# Shaping a nanobody against a sedge dirigent protein

A histidine sits on a loop of this dirigent protein from the sedge subfamily Cyperoideae, beside strands that carry several valines, a tyrosine and a glutamate. That surface is the site for the nanobody studied here. All structures and binding changes are a computational model's predictions, not experimental observations.

Target sequence: MAMSNSLYLLCLLHLLPLTSVSGSFGTLEEKQTHIKLYFHEIISGPNETSFIVAGPNLTSHVFGDIVIFDNALREGPDPSSKLIGRAQGTSILASQTDQSVLTAINFVFTQGRINGSTIALFGRVSASDTTAERTVIGGNGLFRMARGYAISSVVNASTESYIIEFNFHLIHY

Starting nanobody: QVQLVESGGGLVQPGRSLRLSCAASGYTIRNAFVAWYRQAPGKQRELVASIIPYAGIFYADSVKGRFTISRDNGKNTVYLQMNSLKPEDTAVYYCNVDRKDYWGQGTQVTVSS

Predicted starting complex, target first:
């Protein structure tokens, strides 16, 4: 069939997706990975890692406020524990009626065999609960195409900081 | 002007319960960091329980399962329900709002036979 270059290209684009099945027979080995780590947030003092940056009230947390943070990730709850990465993200006070927040967090690893990989976490935390579950919506590096969930709880707190234990349960390839 | 007034302390026997209240005026506690601290004579002040706006509720190990922090936004009041009290819980209890900035004057809790 002889066609113009434009019509031929259009036909090729429509036909190529229908005829491309490459990789559908490849075996993707599912991996299950469990990660425990500690998220260290400094909320006052000269070394603050978490700030209200926008919203109706920049000095207290109210509906409509946006928090930005860049928090240390460590192997343990002690502030001197080995640094393994950074948790960079936002908390959005998106509830008019309860103490819940919406969070989006990129867990960026800087040490060990997972150095350079990330896990993307998205979900709601209720301030009235002692544990929270949030969704792993992706990752890169060793965690490319990751899905799963994380369970978190506050394990230490002061007027200056708090420490959150995260337990990740990942499926990736 | 911000004021925090603690109440509900007292002398009780071991195993009994108390409910502490912290009434706030001049400041809205909705979505604020709120906490209860305690200080026994000669000891450093320690965190007992807190509500952290975007991280949840924390309890010190020594009180977990016995104490419950809560708040009533309509009354602008923070509570600490203290059950199964022990002599080791004897202290002055302080309400704290918005981290380091606002503190109450404290209410004494004494647990002894």
């Amino acid at each position: 069939m002889a066609m113009s270059n434009s019509l031929y290209l259009l036909c090729l684009l429509h036909l190529l997706p229908l005829t491309s099945v490459s990789g559908s027979f490849g075996t993707l080995e599912e991996k299950q990975t469990h990660i425990k780590l500690y998220f260290h947030e400094i909320i006052s003092g000269p070394n603050e890692t978490s700030f209200i940056v926008a919203g109706p009230n920049l000095t207290s947390h109210v509906f409509g406020d946006i928090v930005i943070f860049d928090n240390a990730l460590r192997e343990g709850p002690d502030p001197s524990s080995k640094l393994i990465g950074r948790a960079q993200g936002t908390s959005i006070l998106a509830s008019q009626t309860d103490q819940s927040v919406l969070t989006a967090i990129n867990f960026v690893f800087t040490q060990g065999r997972i150095n350079g990989s990330t896990i993307a976490l998205f979900g709601r935390v209720s301030a009235s609960d002692t544990t929270a579950e949030r969704t792993v919506i992706g990752g890169n590096g060793l965690f490319r195409m990751a899905r799963g969930y994380a369970i978190s709880s506050v394990v230490n707190a002061s007027t200056e900081s708090y420490i959150i234990e995260f337990n990740f349960h990942l499926i990736h390839y | 002007q911000v004021q925090l007034v603690e109440s509900g302390g007292g002398l009780v026997q071991p195993g009994r319960s108390l409910r502490l209240s912290c009434a706030a005026s001049g400041y809205t506690i909705r979505n604020a960091f709120v906490a209860w601290y305690r200080q026994a004579p000669g000891k450093q002040r320690e965190l007992v329980a807190s509500i952290i706006p975007y991280a949840g509720i924390f309890y010190a190990d020594s009180v977990k399962g016995r104490f419950t922090i809560s708040r009533d936004n309509g009354k602008n009041t923070v509570y600490l329900q203290m059950n199964s009290l022990k002599p080791e819980d004897t202290a002055v209890y302080y309400c704290n709002v918005d981290r380091k900035d606002y503190w109450g004057q404290g209410t004494q809790v004494t647990v002894s036979s």

Residues are numbered sequentially along each chain, not by an antibody scheme. The histidine is target His61, and it meets the nanobody's Asn31 from CDR1 and Pro53 and Tyr54 from CDR2. Other CDR2 residues reach the target loop at Ala127 to Thr130 and the strands bearing Val154 and Tyr162, while Arg99 in CDR3 touches target Ile43.

Each mutant is built on the best nanobody so far, called the template, and is compared with it.

## 1. Tyr54→Leu

In CDR2, Tyr54 rests against target His61, Ser91, Val101 and Tyr162. Replacing it with leucine is predicted to improve binding, and the mutant becomes the template.

Leucine keeps target His61 and Val101 but trades the other partners for Val67 and Leu93. The nanobody's Asn31 also gains a hydrogen bond to the target His61 backbone. This largely aliphatic patch probably accommodates a medium-sized side chain more easily than an aromatic ring.

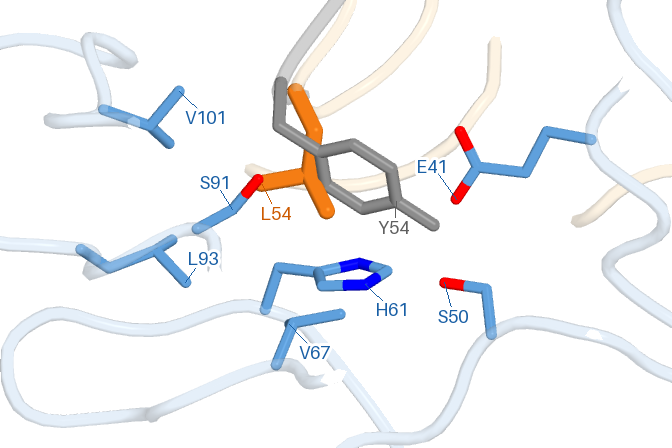
Tyr54→Leu, with the old side chain in gray, the new one in orange, and target residues including His61, Val67 and Leu93 in blue. In every panel, a dashed line is a polar contact in that particular model; the text follows the consensus of the predictions, so the two can differ.

## 2. Asn31→Gly

Asn31 in CDR1 touches target His61 and Gln99 and hydrogen-bonds to the histidine's backbone. The glycine mutant is superior by the score and is carried forward.

Gly31 bonds to target His61 through its own main chain, including a backbone-to-backbone hydrogen bond. Removing the side chain likely lets the loops fit closely, outweighing the loss of the Leu54 contact with target Leu93 and of framework Arg71's bond to target Gln99.

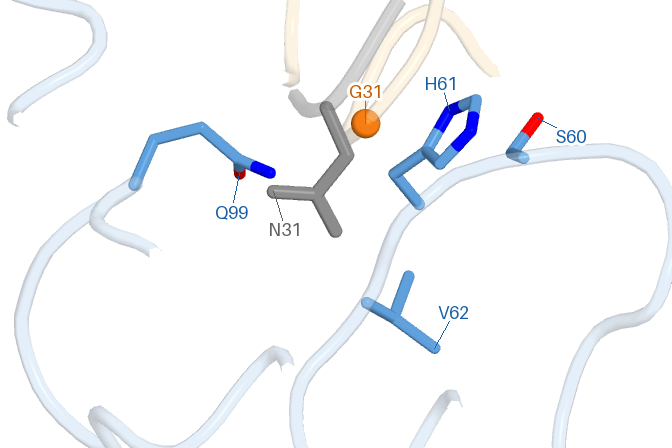
Asn31→Gly beside target Ser60, His61, Val62 and Gln99.

## 3. Ile52→Tyr

Ile52 in CDR2 lies against target Val154, Ala157 and Tyr162. Tyrosine here is predicted to be neutral, so the template stands.

The ring keeps target Tyr162, reaches Ile43 and hydrogen-bonds to Glu41, but leaves Val154 and Ala157. The new interactions seem only to repay the lost ones.

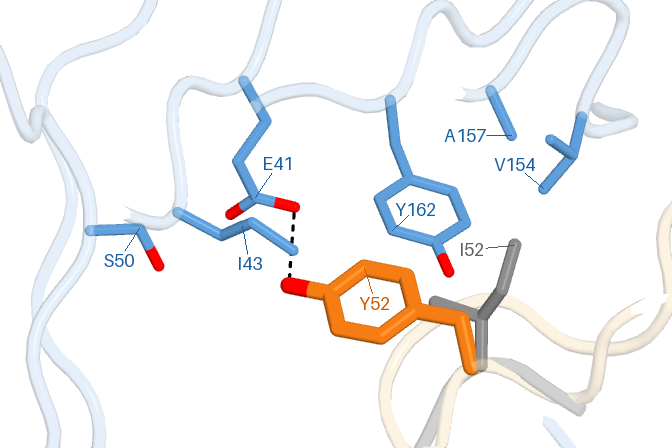
Ile52→Tyr among target Glu41, Ile43, Val154 and Tyr162.

## 4. Gly56→Leu

Gly56 in CDR2 only grazes target Ser126, Ala127 and Asp129. Leucine is predicted to impair binding severely and is not kept.

The new side chain meets target Val125, Val154 and the stretch from Asp129 to Ala132. More contact need not mean a better fit: leucine may crowd this loop, or CDR2 may need a backbone conformation that glycine adopts most easily.

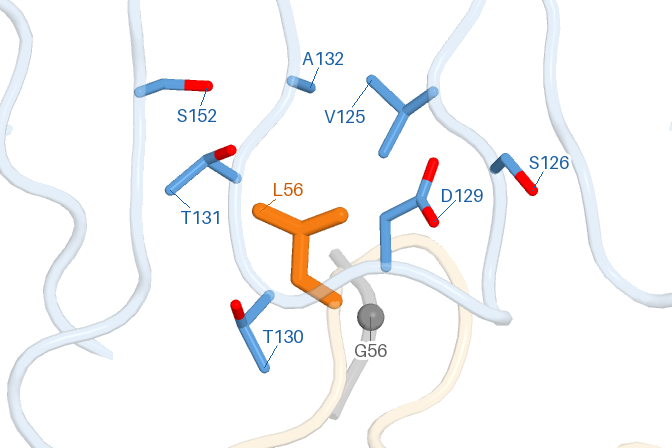
Gly56→Leu near target Val125, Asp129, Thr130 and Ala132.

## 5. Phe58→Tyr and Lys100→Gly

Phe58 in CDR2 lies along target Val154, Val155 and Asn156, while Lys100 in CDR3 forms a salt bridge with target Glu160. Together the mutations are predicted to be beneficial, and both enter the template.

Tyr58 holds the same strand and extends to target Ala157. Gly100 gives up the salt bridge and just brushes target Thr159, while its neighbor Arg99 gains a hydrogen bond to the target Ile43 backbone. The nanobody's Phe33 shifts from target Ser158 and Thr159 to Ile43 and His61. Broader ring packing or a more pliable CDR3 could be responsible, but neither mutation can be credited alone.

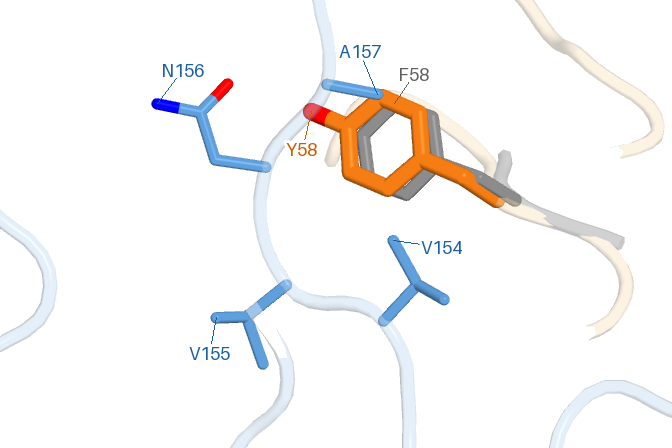
Phe58→Tyr along target Val154, Val155, Asn156 and Ala157.

## 6. Phe33→Tyr

Phe33 in CDR1 now contacts target Ile43, His61 and Tyr162. Adding a hydroxyl leaves predicted binding about the same, and phenylalanine stays.

Tyrosine retains target Ile43 and His61 but loses Tyr162. Its hydroxyl finds no hydrogen-bond partner on the target, which may be why it adds nothing.

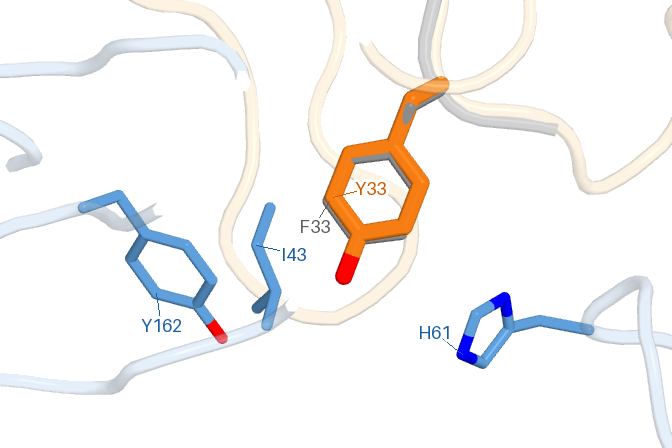
Phe33→Tyr with target Ile43, His61 and Tyr162.

## 7. Gly31→Val

Gly31 holds target His61 through main-chain hydrogen bonding. The valine mutant is far inferior by the score and is set aside.

Valine leans on target His61 and Val62, but the hydrogen bonding disappears, and the nanobody's Phe33 loses target Ile43, His61 and Tyr162. A branched, nonpolar side chain plausibly props the backbones apart while offering no polar replacement.

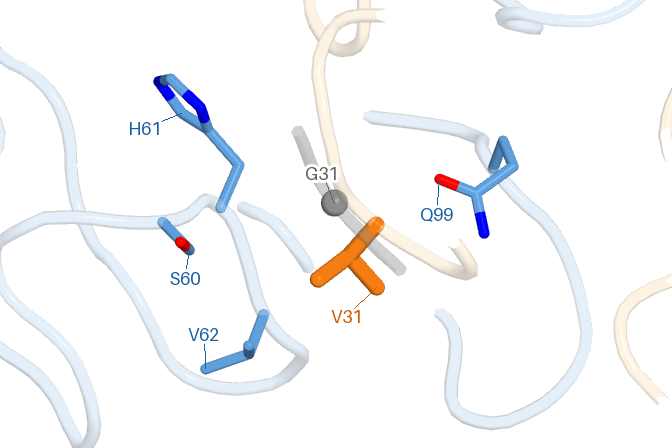
Gly31→Val next to target His61, Val62 and Gln99.

## 8. Gly56→Ala

Gly56, in faint contact with target Ser126, Ala127 and Asp129, this time gains just a methyl group. The mutation is predicted to be strongly deleterious, so glycine remains.

Alanine touches target Thr130, which the neighboring nanobody residue Ile57 gives up. Since small and large side chains both fare badly, the position appears to need glycine itself, for either its flexibility or its close approach.

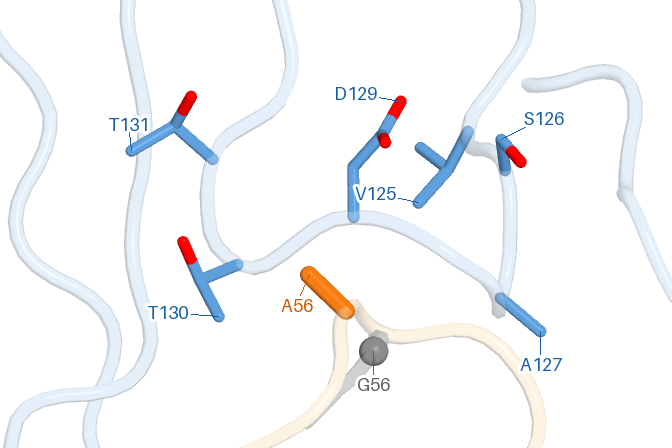
Gly56→Ala by target Ser126, Ala127, Asp129 and Thr130.

## 9. Ile52→Glu

In the current template, Ile52 sits against target Val154 and Tyr162. Glutamate is predicted to impair binding greatly, and the template is unchanged.

Only the contact with target Tyr162 survives, and CDR1 loses part of its hold on target His61. Tyrosine also gave up target Val154, without penalty, so the likelier cause is a charge placed in nonpolar surroundings with no compensating partner.

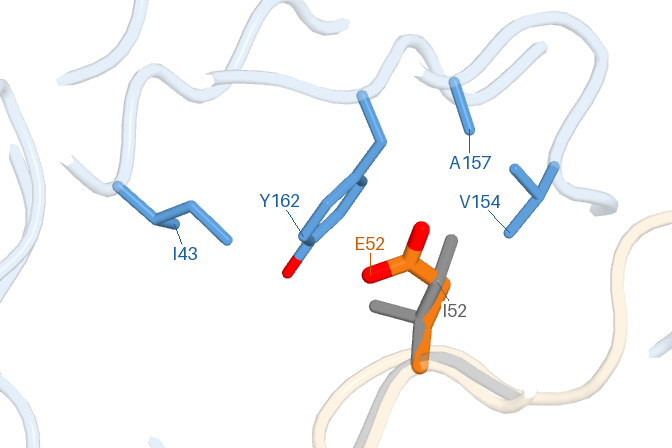
Ile52→Glu amid target Ile43, Val154, Ala157 and Tyr162.

## 10. Leu54→Ile

Leu54 contacts target His61 and Val67. Its isomer is neither superior nor inferior by the score, and leucine is retained.

Isoleucine keeps both partners and adds target Val101. At this size, the patch seems indifferent to where the side chain branches.

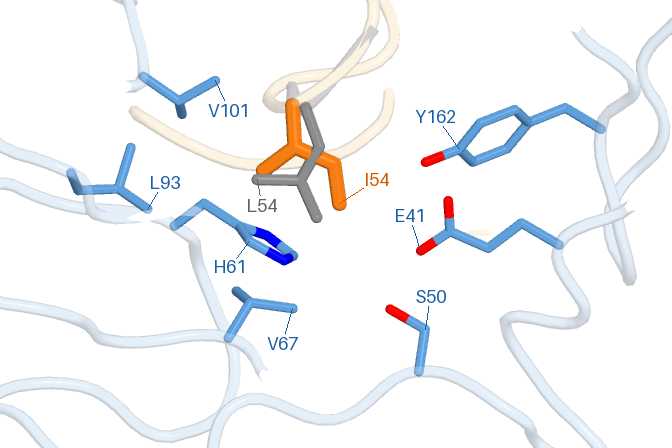
Leu54→Ile facing target His61, Val67 and Val101.

## 11. Ala55→Leu

Ala55 in CDR2 sits against target Tyr162. Enlarging it to leucine is predicted to be highly deleterious, and the mutation is dropped.

Leucine additionally reaches target Val154 and Ile164, but the nanobody's Phe33 comes away from target Ile43 and His61. The chemistry suits these hydrophobic neighbors, so the problem is probably bulk that disturbs how the loops are seated.

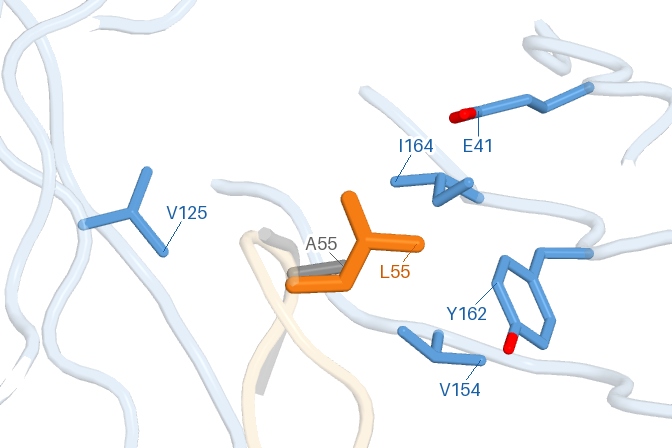
Ala55→Leu against target Val154, Tyr162 and Ile164.

## 12. Ser50→Met

Ser50, at the start of CDR2, makes only glancing contact with target Ala157. Methionine is predicted to improve binding, and this mutant becomes the template.

Met50 merely skims target Ala157 and Ser158, and the nanobody's Phe33 loses its contact with target His61. These contacts do not explain the gain.

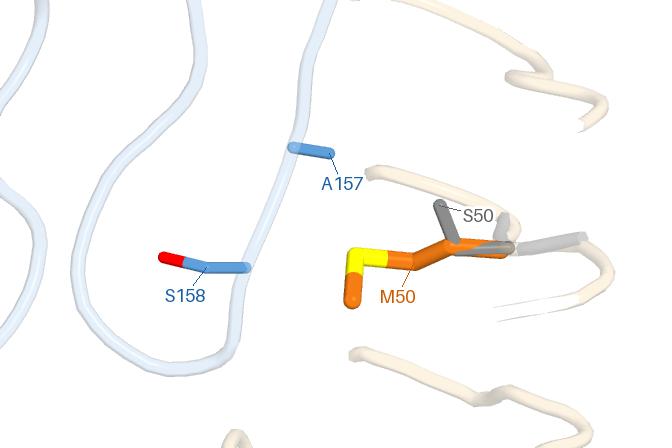
Ser50→Met near target Ala157 and Ser158.

## 13. Pro53→Asp

Pro53 in CDR2 rests on target His61. The aspartate mutant is inferior by the score, so proline stays.

Aspartate lies near target His61, Gln99, Val101 and Ala127 without engaging any of them firmly. Proline likely supplies both a compact nonpolar surface and a restraint on the loop's shape, and aspartate offers neither.

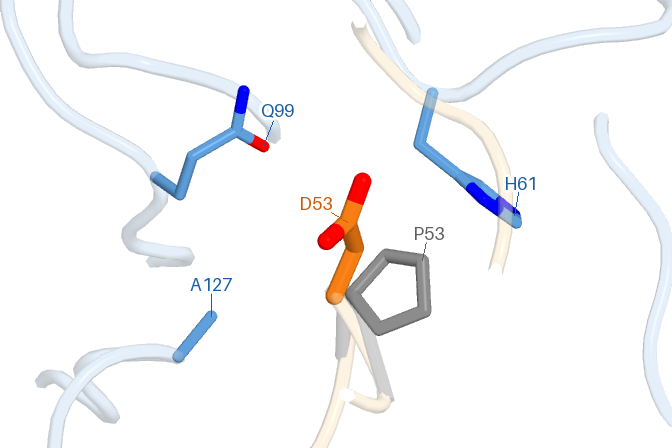
Pro53→Asp with target His61, Gln99 and Ala127.

## 14. Gly31→Thr

The Gly31 main chain now hydrogen-bonds to target His61 and Gln99. Threonine is predicted to impair binding and is not adopted.

Like valine, it touches target His61 and Val62 and forfeits the backbone pairing. It does hydrogen-bond to the histidine's backbone, as asparagine did, which may explain why its penalty is milder than valine's on the earlier template.

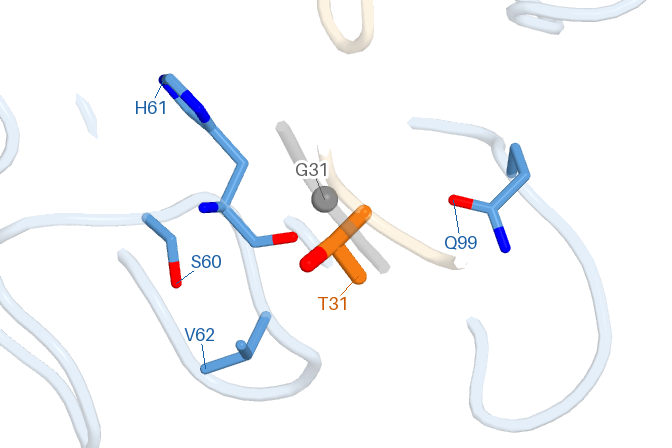
Gly31→Thr alongside target Ser60, His61, Val62 and Gln99.

## 15. Leu54→Glu

This mutation puts a charge where Leu54 meets target His61 and Val67. It is predicted to be neutral, and the template keeps leucine.

Glutamate preserves both contacts and hydrogen-bonds to target His61 and Ser91, but comes close to the like-charged target Glu41. The new bonds may offset that repulsion and the cost of shedding water. Unlike position 52, this position offers a carboxylate polar partners.

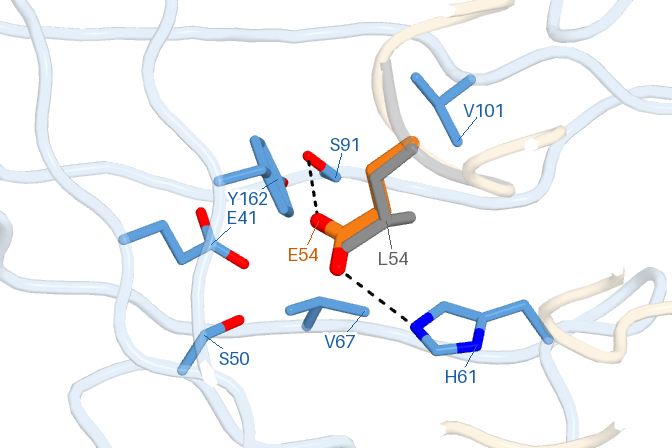
Leu54→Glu among target Glu41, His61, Val67 and Ser91.

## 16. Leu54→Tyr

Here Leu54, still against target His61 and Val67, reverts to the starting residue. The reversion is predicted to be deleterious and is discarded.

Tyrosine hydrogen-bonds to target Glu41 and touches His61, Val101 and Tyr162, but not Val67. The nanobody's Phe33 also loses target Tyr162. As in the first comparison, the ring seems to fit less well, even with a hydrogen bond in its favor.

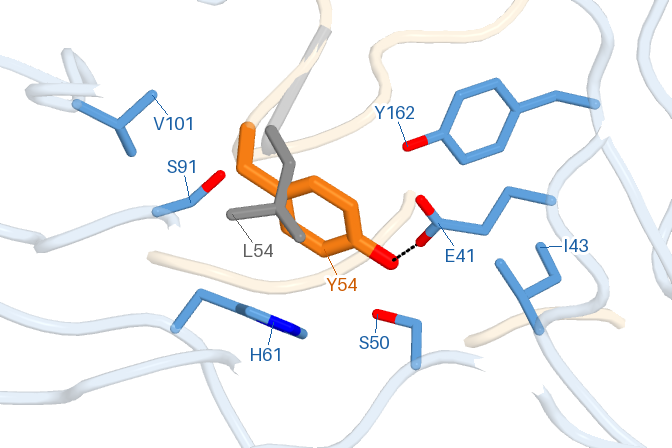
Leu54→Tyr beside target Glu41, His61, Val101 and Tyr162.

## 17. Pro53→Glu and Tyr58→Glu

Pro53 contacts target His61, and Tyr58 covers the target stretch from Val154 to Ala157. By the score, the double mutant is greatly inferior, leaving the template as it is.

The mutant cannot be placed on the target with confidence, so its contacts are unknown. Exchanging packing residues for charges is a plausible cause, in line with aspartate at position 53, but the loss cannot be divided between the mutations.

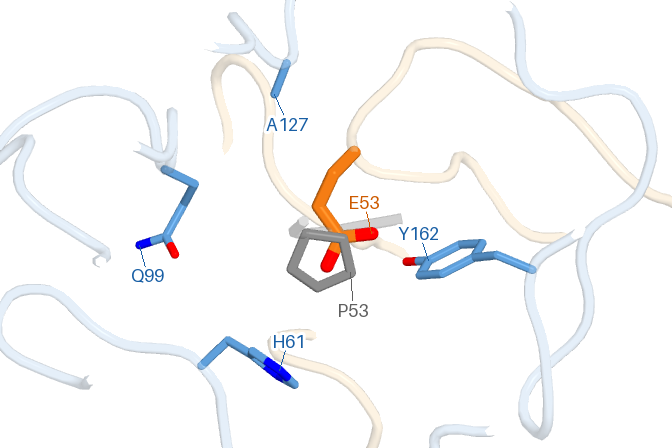
Pro53→Glu with target His61, Gln99, Ala127 and Tyr162.

## The resulting design

The best design carries Asn31→Gly, Ser50→Met, Tyr54→Leu, Phe58→Tyr and Lys100→Gly. It is far superior to the starting nanobody by the score, and its interface is predicted with confidence.

Final nanobody: QVQLVESGGGLVQPGRSLRLSCAASGYTIRGAFVAWYRQAPGKQRELVAMIIPLAGIYYADSVKGRFTISRDNGKNTVYLQMNSLKPEDTAVYYCNVDRGDYWGQGTQVTVSS

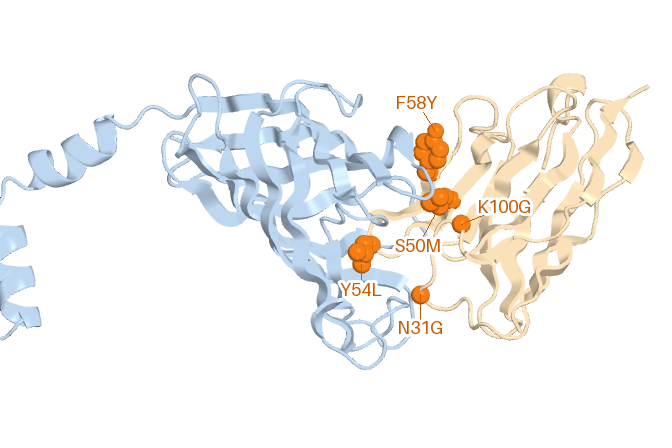
The whole final complex, with the target in pale blue, the nanobody in pale orange and the side chains that differ from the start as orange spheres.

## What this target wants from a binder

The predictions favor close backbone contact with the target's loops. The binder's Gly31 pairs with target His61, and its Ile57 pairs with target Asp129. Glycine is preferred at binder positions 31 and 56, where every alternative tried is inferior.

CDR2 supplies most of the packing. The favored binder has proline at 53 against target His61, a medium-sized side chain at 54 against target His61 and Val67, and a small alanine at 55 against target Tyr162. Position 54 accepts leucine, isoleucine or a hydrogen-bonded glutamate, while 52 takes isoleucine or tyrosine.

Around this core, an aromatic ring at binder position 33 and Arg99 both meet target Ile43, and the binder's Tyr58 lies along target Val154 to Ala157. Tyr58 and Gly100 are supported only as a pair, and Met50 is favored without a clear structural reason.

The predictions argue against tyrosine at 54, bulk at 55, and acidic residues at 52 or 53. On this surface, they favor side chains that let the loops sit closely over larger ones that simply touch more of the target.